# Mutating a minibinder against a head morphogenesis protein

The target, a head morphogenesis protein or one domain of it: MNGPTMCHTRGDSFVVQGRVSQDGIPVDITDWVIRSQVRNGSEVVAELVISMTDATKGLYRAEALDTTNWPLVTLDIDIHYAMPGGYKYTTPTGKVAVKPGGYYAP

The starting binder, 75 residues long: QPLPLLLEAPKSTLDITLEFLTPDGVQRIEFHLKFINEKKKGKKKRKVRVSYKTKYYKKDENGNLVLIGEEEEEQ

Here is the predicted structure of the unmutated complex.
């Protein structure tokens, strides 16, 4: 299964807001370990910083605040979930097409 | 709630919604992981089907998000 493709302007913050529910009901993800990488082939370009915005309601954020040094290529992204009890899931690999920004400052 | 409902129920769907900013709106990706837990001849079997829908939104003059397109993919 191929994952989604998204566009990103290099230099902008890259932000993913996540929500987890089960059968329409928010899942308490307090004890989950969530990790996400953005990769160019086998090279890790960024390990996204994961924060729980409201873990008892299944809400989290994955971000890289400064993407100035990201290469202008299409990158791979996925999100890994490790749940209590040992179940692990990784999303289909998505694509991030990195484009140059229009902003030019020192 | 508790994780055992996800892993032990005969059938359930885990929904993961991700939102990405675009230059003039939002791209929302909705993953649906359908777990089917069966017991065949005394052994446990788990099947997971994954699908996703990508929704594209544009902000109108009032700042409200308006759906302008969508795509689907299923395993």
């Amino acid at each position: 299964m191929n994952g989604p493709t998204m566009c990103h302007t290099r230099g902008d913050s890259f932000v993913v807001q996540g929500r987890v529910s089960q059968d329409g009901i928010p899942v308490d993800i307090t004890d989950w370990v969530i990790r996400s990488q953005v990769r160019n082939g086998s090279e890790v370009v960024a390990e996204l910083v994961i924060s729980m915005t409201d873990a008892t309601k299944g809400l989290y954020r994955a971000e890289a605040l400064d993407t100035t040094n990201w290469p202008l290529v299409t990158l791979d992204i996925d999100i890994h979930y490790a749940m209590p009890g040992g179940y692990k899931y990784t999303t289909p690999t998505g694509k991030v097409a990195v484009k140059p920004g229009g902003y030019y400052a020192p | 709630q508790p994780l055992p409902l996800l892993l032990e129920a005969p059938k359930s769907t885990l929904d993961i919604t991700l939102e990405f900013l675009t230059p003039d709106g939002v791209q929302r990706i909705e993953f649906h992981l359908k777990f089917i837990n069966e017991k065949k001849k005394g052994k446990k079997k788990r099947k997971v089907r994954v699908s996703y829908k990508t929704k594209y939104y544009k902000k109108d003059e009032n700042g409200n998000l308006v759906l302008i397109g969508e795509e689907e993919e299923e395993q």

The site is mostly β-strand. The binder's first strand pairs with the target's strand around Gln17 to Ser21, its helix lies near target Met83 and Tyr87, and its later strands cover the target's N-terminal residues. All structures and outcomes here are computed, and none has been checked by experiment. Each variant is compared with the template, the best design up to that point.

## Glu19Phe, Phe20Tyr and Arg46Gln

What follows from two mutations in the binder's first strand and one in its third?

The modelled interaction gets stronger, and this variant becomes the template. Phe19 keeps the backbone hydrogen bond to target Gln17 and also packs against that residue. Tyr20 lies against target Met6 and Phe14, as phenylalanine did, and adds a hydrogen bond to the backbone of target Cys7. Position 46 only grazes target Tyr87 either way. The new contacts plausibly help, but no one mutation can be credited.

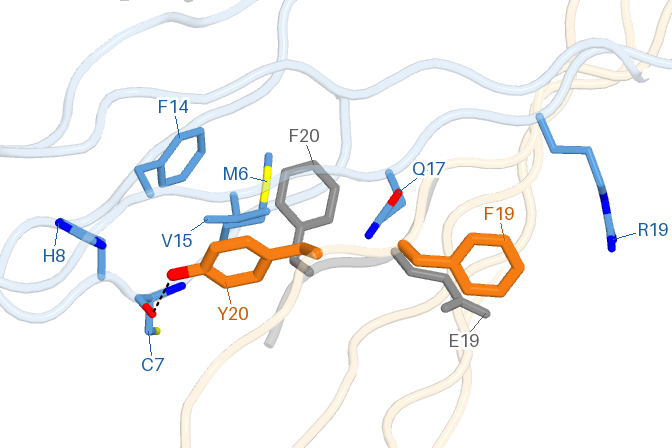
Phe20Tyr and Glu19Phe, with old side chains in gray, new ones in orange, and target residues including Met6, Cys7, Phe14 and Gln17 in blue. The close-ups each come from a single predicted structure, whose polar contacts are dashed; the discussion ignores those that don't recur across predictions.

## Thr17Glu, Gln27Glu and Phe31Leu

How does the binder fare with two new glutamates and a leucine in its first two strands?

It is a far poorer predicted binder, with no reliable placement on the target. In the template, Thr17 pairs with the backbone of target Arg19, Gln27 hydrogen-bonds to the backbone of target Thr5, and Phe31 rests on target Pro4, Thr91 and Pro92. Any of these substitutions could be responsible.

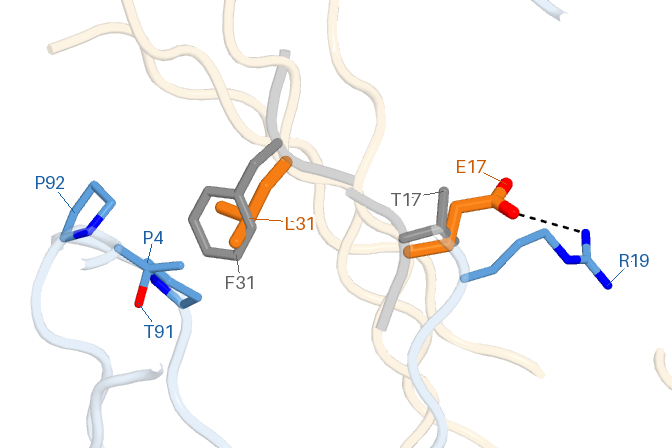
Thr17Glu and Phe31Leu, with target Pro4, Arg19, Thr91 and Pro92.

## Pro2Leu

Does leucine at the start of the helix make a difference?

Predicted affinity is about the same, so the template stays. Pro2 has no lasting contact, whereas Leu2 touches target Gln22 and Val27 and forms a backbone hydrogen bond with Gln22. Elsewhere, binder Tyr52 stops packing on target Asn2. Added contacts need not bring a net gain.

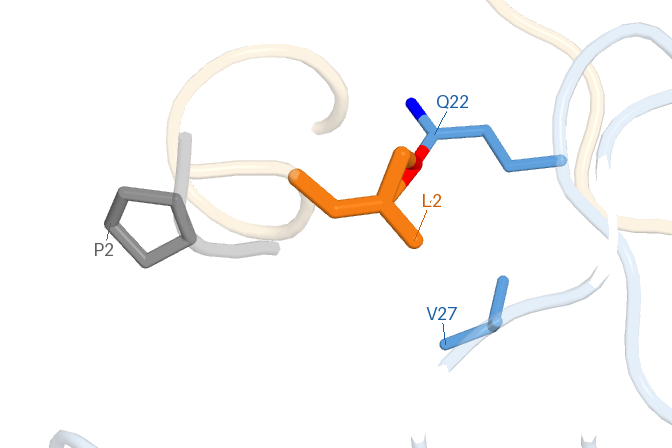
Pro2Leu beside target Gln22 and Val27, with the old binder superimposed on the new pose.

## Leu6Tyr and Glu73Met

What about tyrosine in the helix together with methionine in the fourth strand?

The modelled interaction is essentially unchanged, and neither is kept. Tyr6 trades leucine's packing on target Gln22 for a backbone hydrogen bond, while Met73 settles against target Met1, which glutamate only brushed. Binder Leu3 and Leu21 lose packing on target Met83 and Gln17, respectively, perhaps offsetting any benefit.

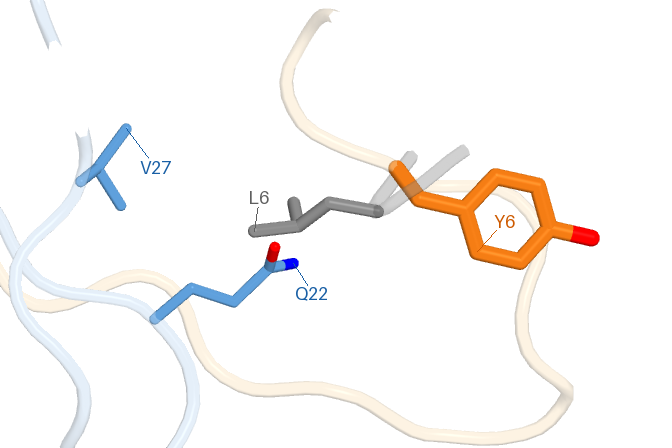
Leu6Tyr, with target Gln22 and Val27.

## Leu6Phe

And phenylalanine alone at that helix position?

Predicted binding holds level, leaving the template as it is. Position 6 shifts from target Gln22 to Met83 and Tyr87, suitable partners for an aromatic ring, but binder Leu3 loses Met83. One hydrophobic contact seems to replace another.

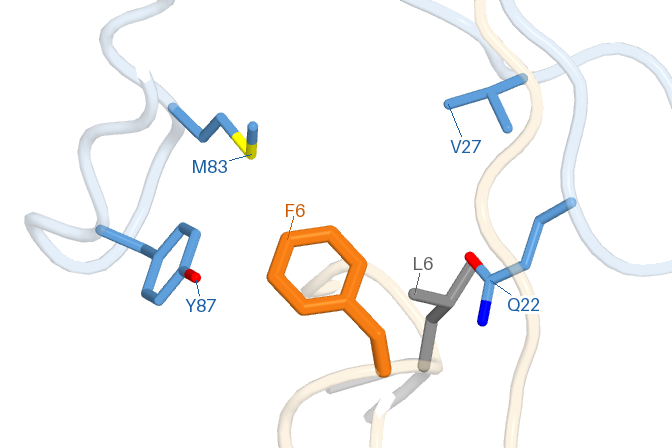
Leu6Phe, with target Gln22, Val27, Met83 and Tyr87.

## Thr17Gln

What does a longer polar side chain do midway along the first strand?

It is expected to reduce affinity and is dropped. Gln17 preserves the backbone pairing with target Arg19 and adds both packing and a hydrogen bond to it, so these contacts do not explain the decline. Threonine is β-branched and favors an extended backbone, which may matter more here.

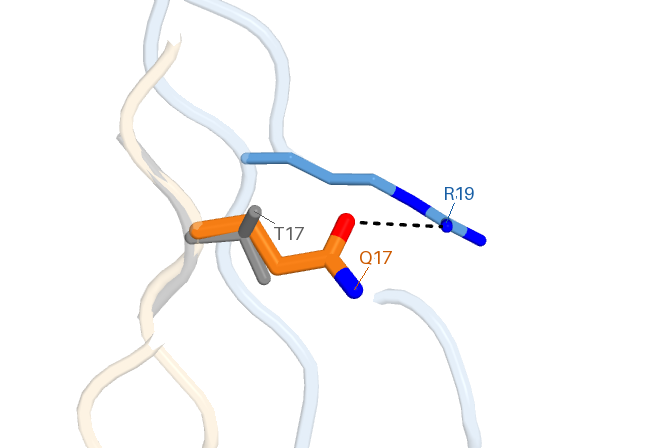
Thr17Gln beside target Arg19.

## Leu14Thr, Ile16Asp and Thr17Tyr

How do three closely spaced mutations in the first strand play out?

They are predicted to destabilize the complex severely, and the binder takes a different pose. In the template, Leu14 packs on target Val20, Ile16 on target Tyr81 and Tyr89, and Thr17 pairs with target Arg19. None of the replacements holds a steady contact. Aspartate would be costly to bury against aromatic rings, though its share of the damage is not isolated.

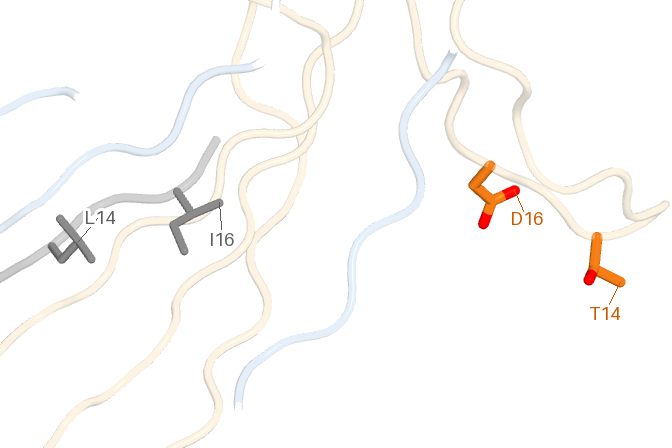
Leu14Thr and Ile16Asp, with the old binder overlaid on the new pose and no target residue near enough to draw.

## Lys11Glu

What happens when a charge is reversed at the beginning of the first strand?

This variant is expected to be a stronger binder and becomes the template. Neither lysine nor glutamate touches the target consistently, and the only other change is that binder Gln75 leaves target Met1. The contacts offer no explanation, although an indirect effect on the binder's fold or overall charge is possible.

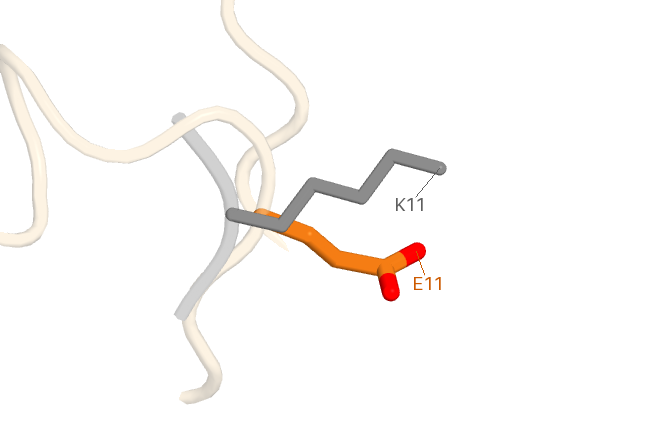
Lys11Glu, with no target residue within drawing range.

## Gln1Glu, Leu7Val and Pro23Glu

What is the effect of two glutamates in loops and a valine in the helix?

The modelled interaction gets weaker, so all three are discarded. Position 1 stays clear of the target. Val7 gives up leucine's packing on target Tyr87 and only skims target Gln22, while Glu23 brings a negative charge close to target Asp12. Lost packing and repulsion are both plausible causes, despite a new hydrogen bond from binder Tyr20 to target His8.

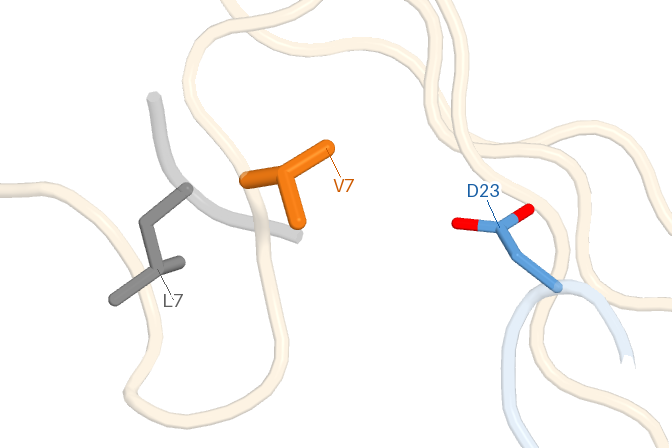
Leu7Val and target Asp23, with the old binder superimposed on the new pose.

## Pro2Leu and His32Asn

How does leucine at position 2 perform alongside asparagine in the second strand?

Expected affinity hardly moves, and the template is retained. Leu2 again packs against target Gln22 and makes a backbone hydrogen bond with it. Position 32 has no persistent target contact as either histidine or asparagine.

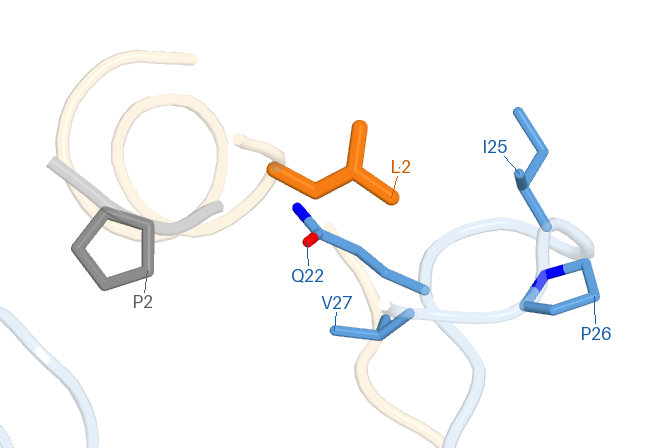
Pro2Leu with target Gln22, Ile25, Pro26 and Val27, the old binder overlaid on the new pose.

## Arg28Glu, Ile29Leu and Val48Pro

What comes of mutating the second and third strands together?

The variant is expected to be a much weaker binder. Glu28 ends the like-charge encounter between binder Arg28 and target Arg19, and Leu29 keeps isoleucine's contacts with target Pro4 and Met6. Position 48 is marginal to the interface before and after. Proline lacks the backbone NH used in strand pairing, so Pro48 may distort the binder's sheet, but it is not tested alone.

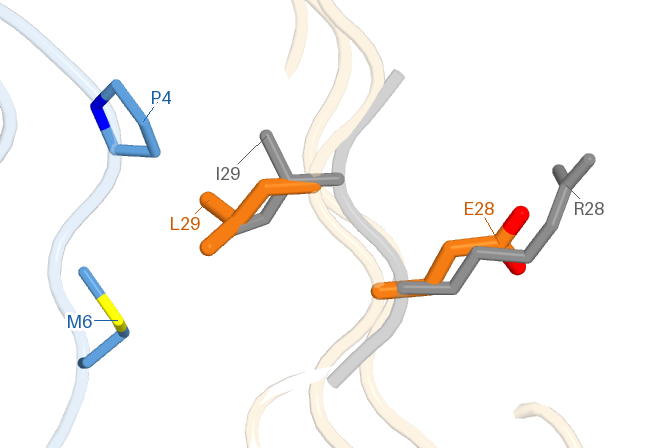
Ile29Leu and Arg28Glu, with target Pro4 and Met6.

## Glu30Pro

What does a single proline do in the second strand?

It is expected to reduce affinity sharply. Neither residue at position 30 makes steady contact, yet binder Leu6 loses target Gln22, and binder Ser12 loses its hydrogen bonds to target Gln22 and Asp23. Proline probably disturbs the sheet that positions the interface, including neighboring binder Ile29 and Phe31.

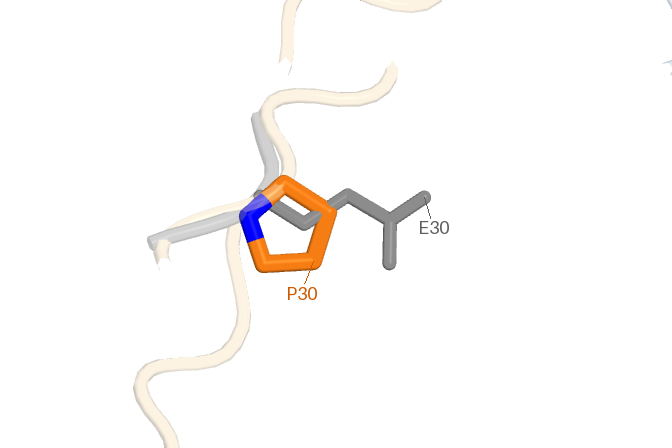
Glu30Pro, with no target residue close enough to show.

## Pro2Leu and Glu30Pro

What happens when these two mutations are combined?

Predicted binding is far weaker than the template's. Leu2 reaches target Gln22, Val27 and Trp32, but binder Ile29 loses target Met6 and binder Leu6 loses target Gln22. Since Pro30 alone also causes a large decline, it is the likely culprit, and the extra helix contacts do not compensate.

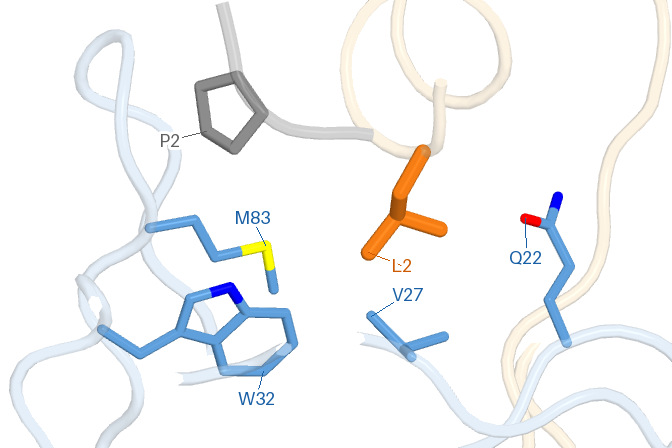
Pro2Leu with target Gln22, Val27, Trp32 and Met83, the old binder superimposed on the new pose.

## Asp15Glu and Leu21Glu

How do two glutamates along the first strand affect the complex?

Its predicted stability is much the same, and neither is adopted. Glu15 keeps the backbone pairing with target Ser21 and adds hydrogen bonds from there through target Gly24, though it nears the negative charge of target Asp23. Glu21 loses leucine's backbone bond to target Val15 and its packing on target Val15 and Gln17. Gains and losses may cancel.

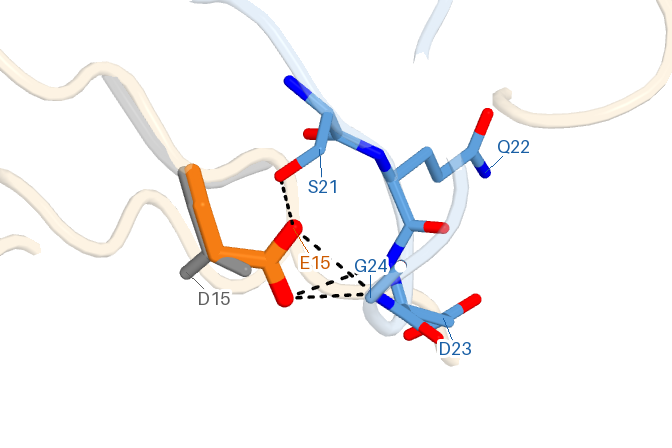
Asp15Glu, with target Ser21, Gln22, Asp23 and Gly24.

## Pro2Leu and Pro4Ser

What if both prolines in the helix are replaced?

The result is a better predicted binder and the new template. Leu2 packs on the hydrophobic target residues Val27 and Trp32, while Ser4, like the proline before it, has no steady contact. Binder Leu3 moves from target Met83 to Gly85, and binder Thr13 gains hydrogen bonds to target Gln22 and Asp23. Leu2 brought no gain earlier, so Ser4 may let the helix settle differently, although serine is never tried alone.

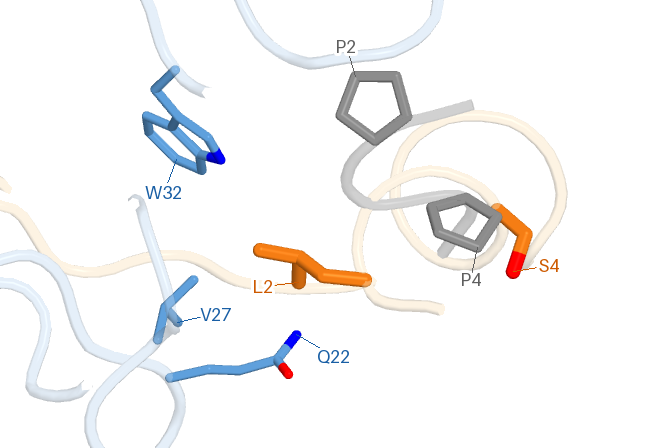
Pro2Leu and Pro4Ser with target Gln22, Val27 and Trp32, the old binder overlaid on the new pose.

## Thr13Ile, Leu14Val and Phe31Thr

How do three β-branched replacements in the first two strands fare?

The modelled interaction gets much weaker. Ile13 has no hydroxyl and hydrogen-bonds to target Asp23 only through backbone. Val14 touches target Gln22 instead of Val20, and Thr31 loses the ring's contacts with target Pro4, Thr91 and Pro92. Binder Leu6, Leu7 and Ile16 also lose packing, suggesting a widespread loosening that this variant cannot pin on one mutation.

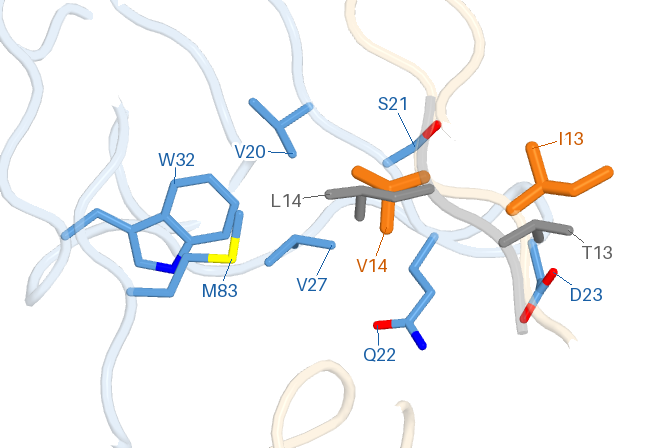
Leu14Val and Thr13Ile, with target residues including Val20, Ser21, Gln22 and Asp23.

## Glu8Asp and Lys55Tyr

What about aspartate in the helix and tyrosine in the third strand?

The pair is predicted to destabilize the complex and is set aside. Neither position holds a target contact before or after, but binder Thr13 loses its bond to target Gln22 and binder Ile16 leaves target Tyr89. The cause is unclear; aspartate's lower helix propensity is one possibility.

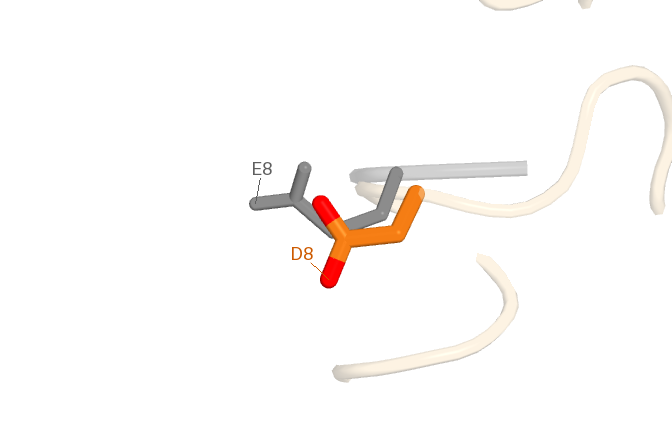
Glu8Asp, with no target residue near enough to appear.

## Tyr20Phe and Phe31Leu

What follows from trimming two of the binder's aromatic side chains?

Expected affinity falls steeply. Phe20 still packs on target Met6, Phe14 and Val16, but without the hydroxyl it loses the bond to the backbone of target Cys7. Leu31 keeps target Thr91 and loses Pro4 and Pro92. Either loss could matter, as the mutations arrive together.

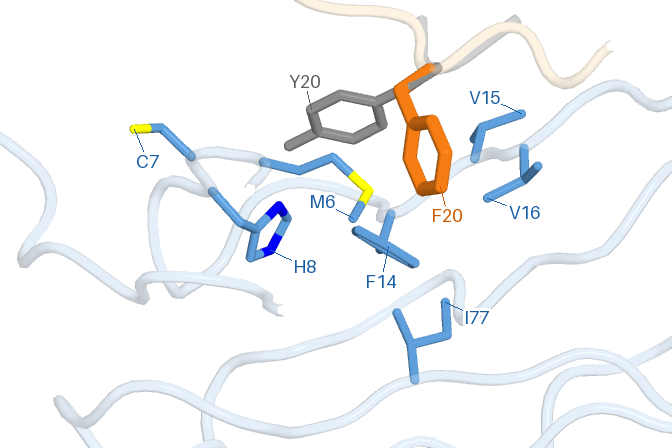
Tyr20Phe, with target residues including Met6, Cys7, Phe14 and Val16.

## Phe31Thr

What does threonine at position 31 do on its own?

It makes a far poorer predicted binder. All steady contact with target Pro4, Thr91 and Pro92 disappears, and binder Leu3, Leu6 and Leu7 lose packing on target Gly85, Met83 and Tyr87, respectively. Aromatic rings stack well against prolines, and Phe31 appears to anchor the interface, consistent with the large decline in every variant that replaces it.

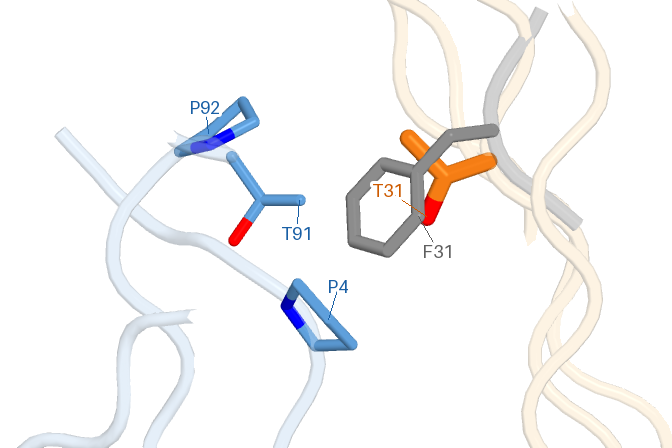
Phe31Thr, with target Pro4, Thr91 and Pro92.

## The best design and what the target wants

The best design carries Pro2Leu, Pro4Ser, Lys11Glu, Glu19Phe, Phe20Tyr and Arg46Gln, and is expected to be a much stronger binder than the starting one.

Its sequence: QLLSLLLEAPESTLDITLFYLTPDGVQRIEFHLKFINEKKKGKKKQKVRVSYKTKYYKKDENGNLVLIGEEEEEQ

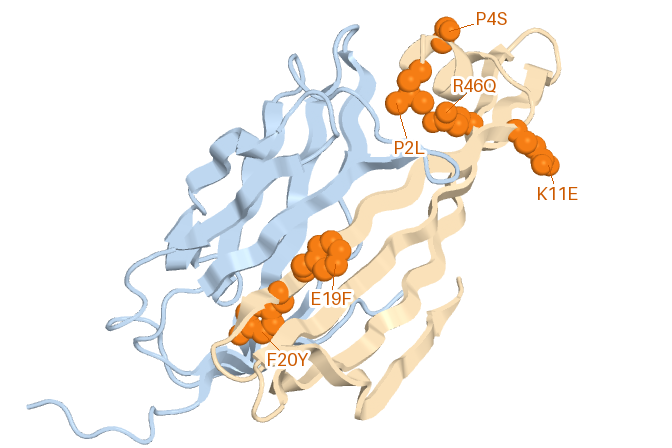
The final complex, with the target in pale blue, the binder in pale orange and side chains that differ from the start as orange spheres.

The predictions favor a binder strand paired with the target's backbone from Val15 to Ser21, with threonine at binder position 17. Hydrophobic binder residues Leu14, Ile16 and Leu18 cover target Val20, Tyr81 and Ile79, and Tyr20 combines packing with a bond to target Cys7. The clearest side-chain preference is for phenylalanine at binder position 31, against target Pro4 and Pro92.

In the helix, the models favor leucines facing target Val27, Trp32, Met83 and Tyr87, with serine at binder position 4 accompanying Leu2; position 6 also tolerates an aromatic ring. Glutamate is preferred to lysine at binder position 11, for reasons the contacts leave open.

The predictions argue against shrinking binder Phe31 or placing proline in the binder's strands, especially at position 30. More tentatively, they disfavor polar replacements for binder Leu14 and Ile16, and negative charge beside target Asp12.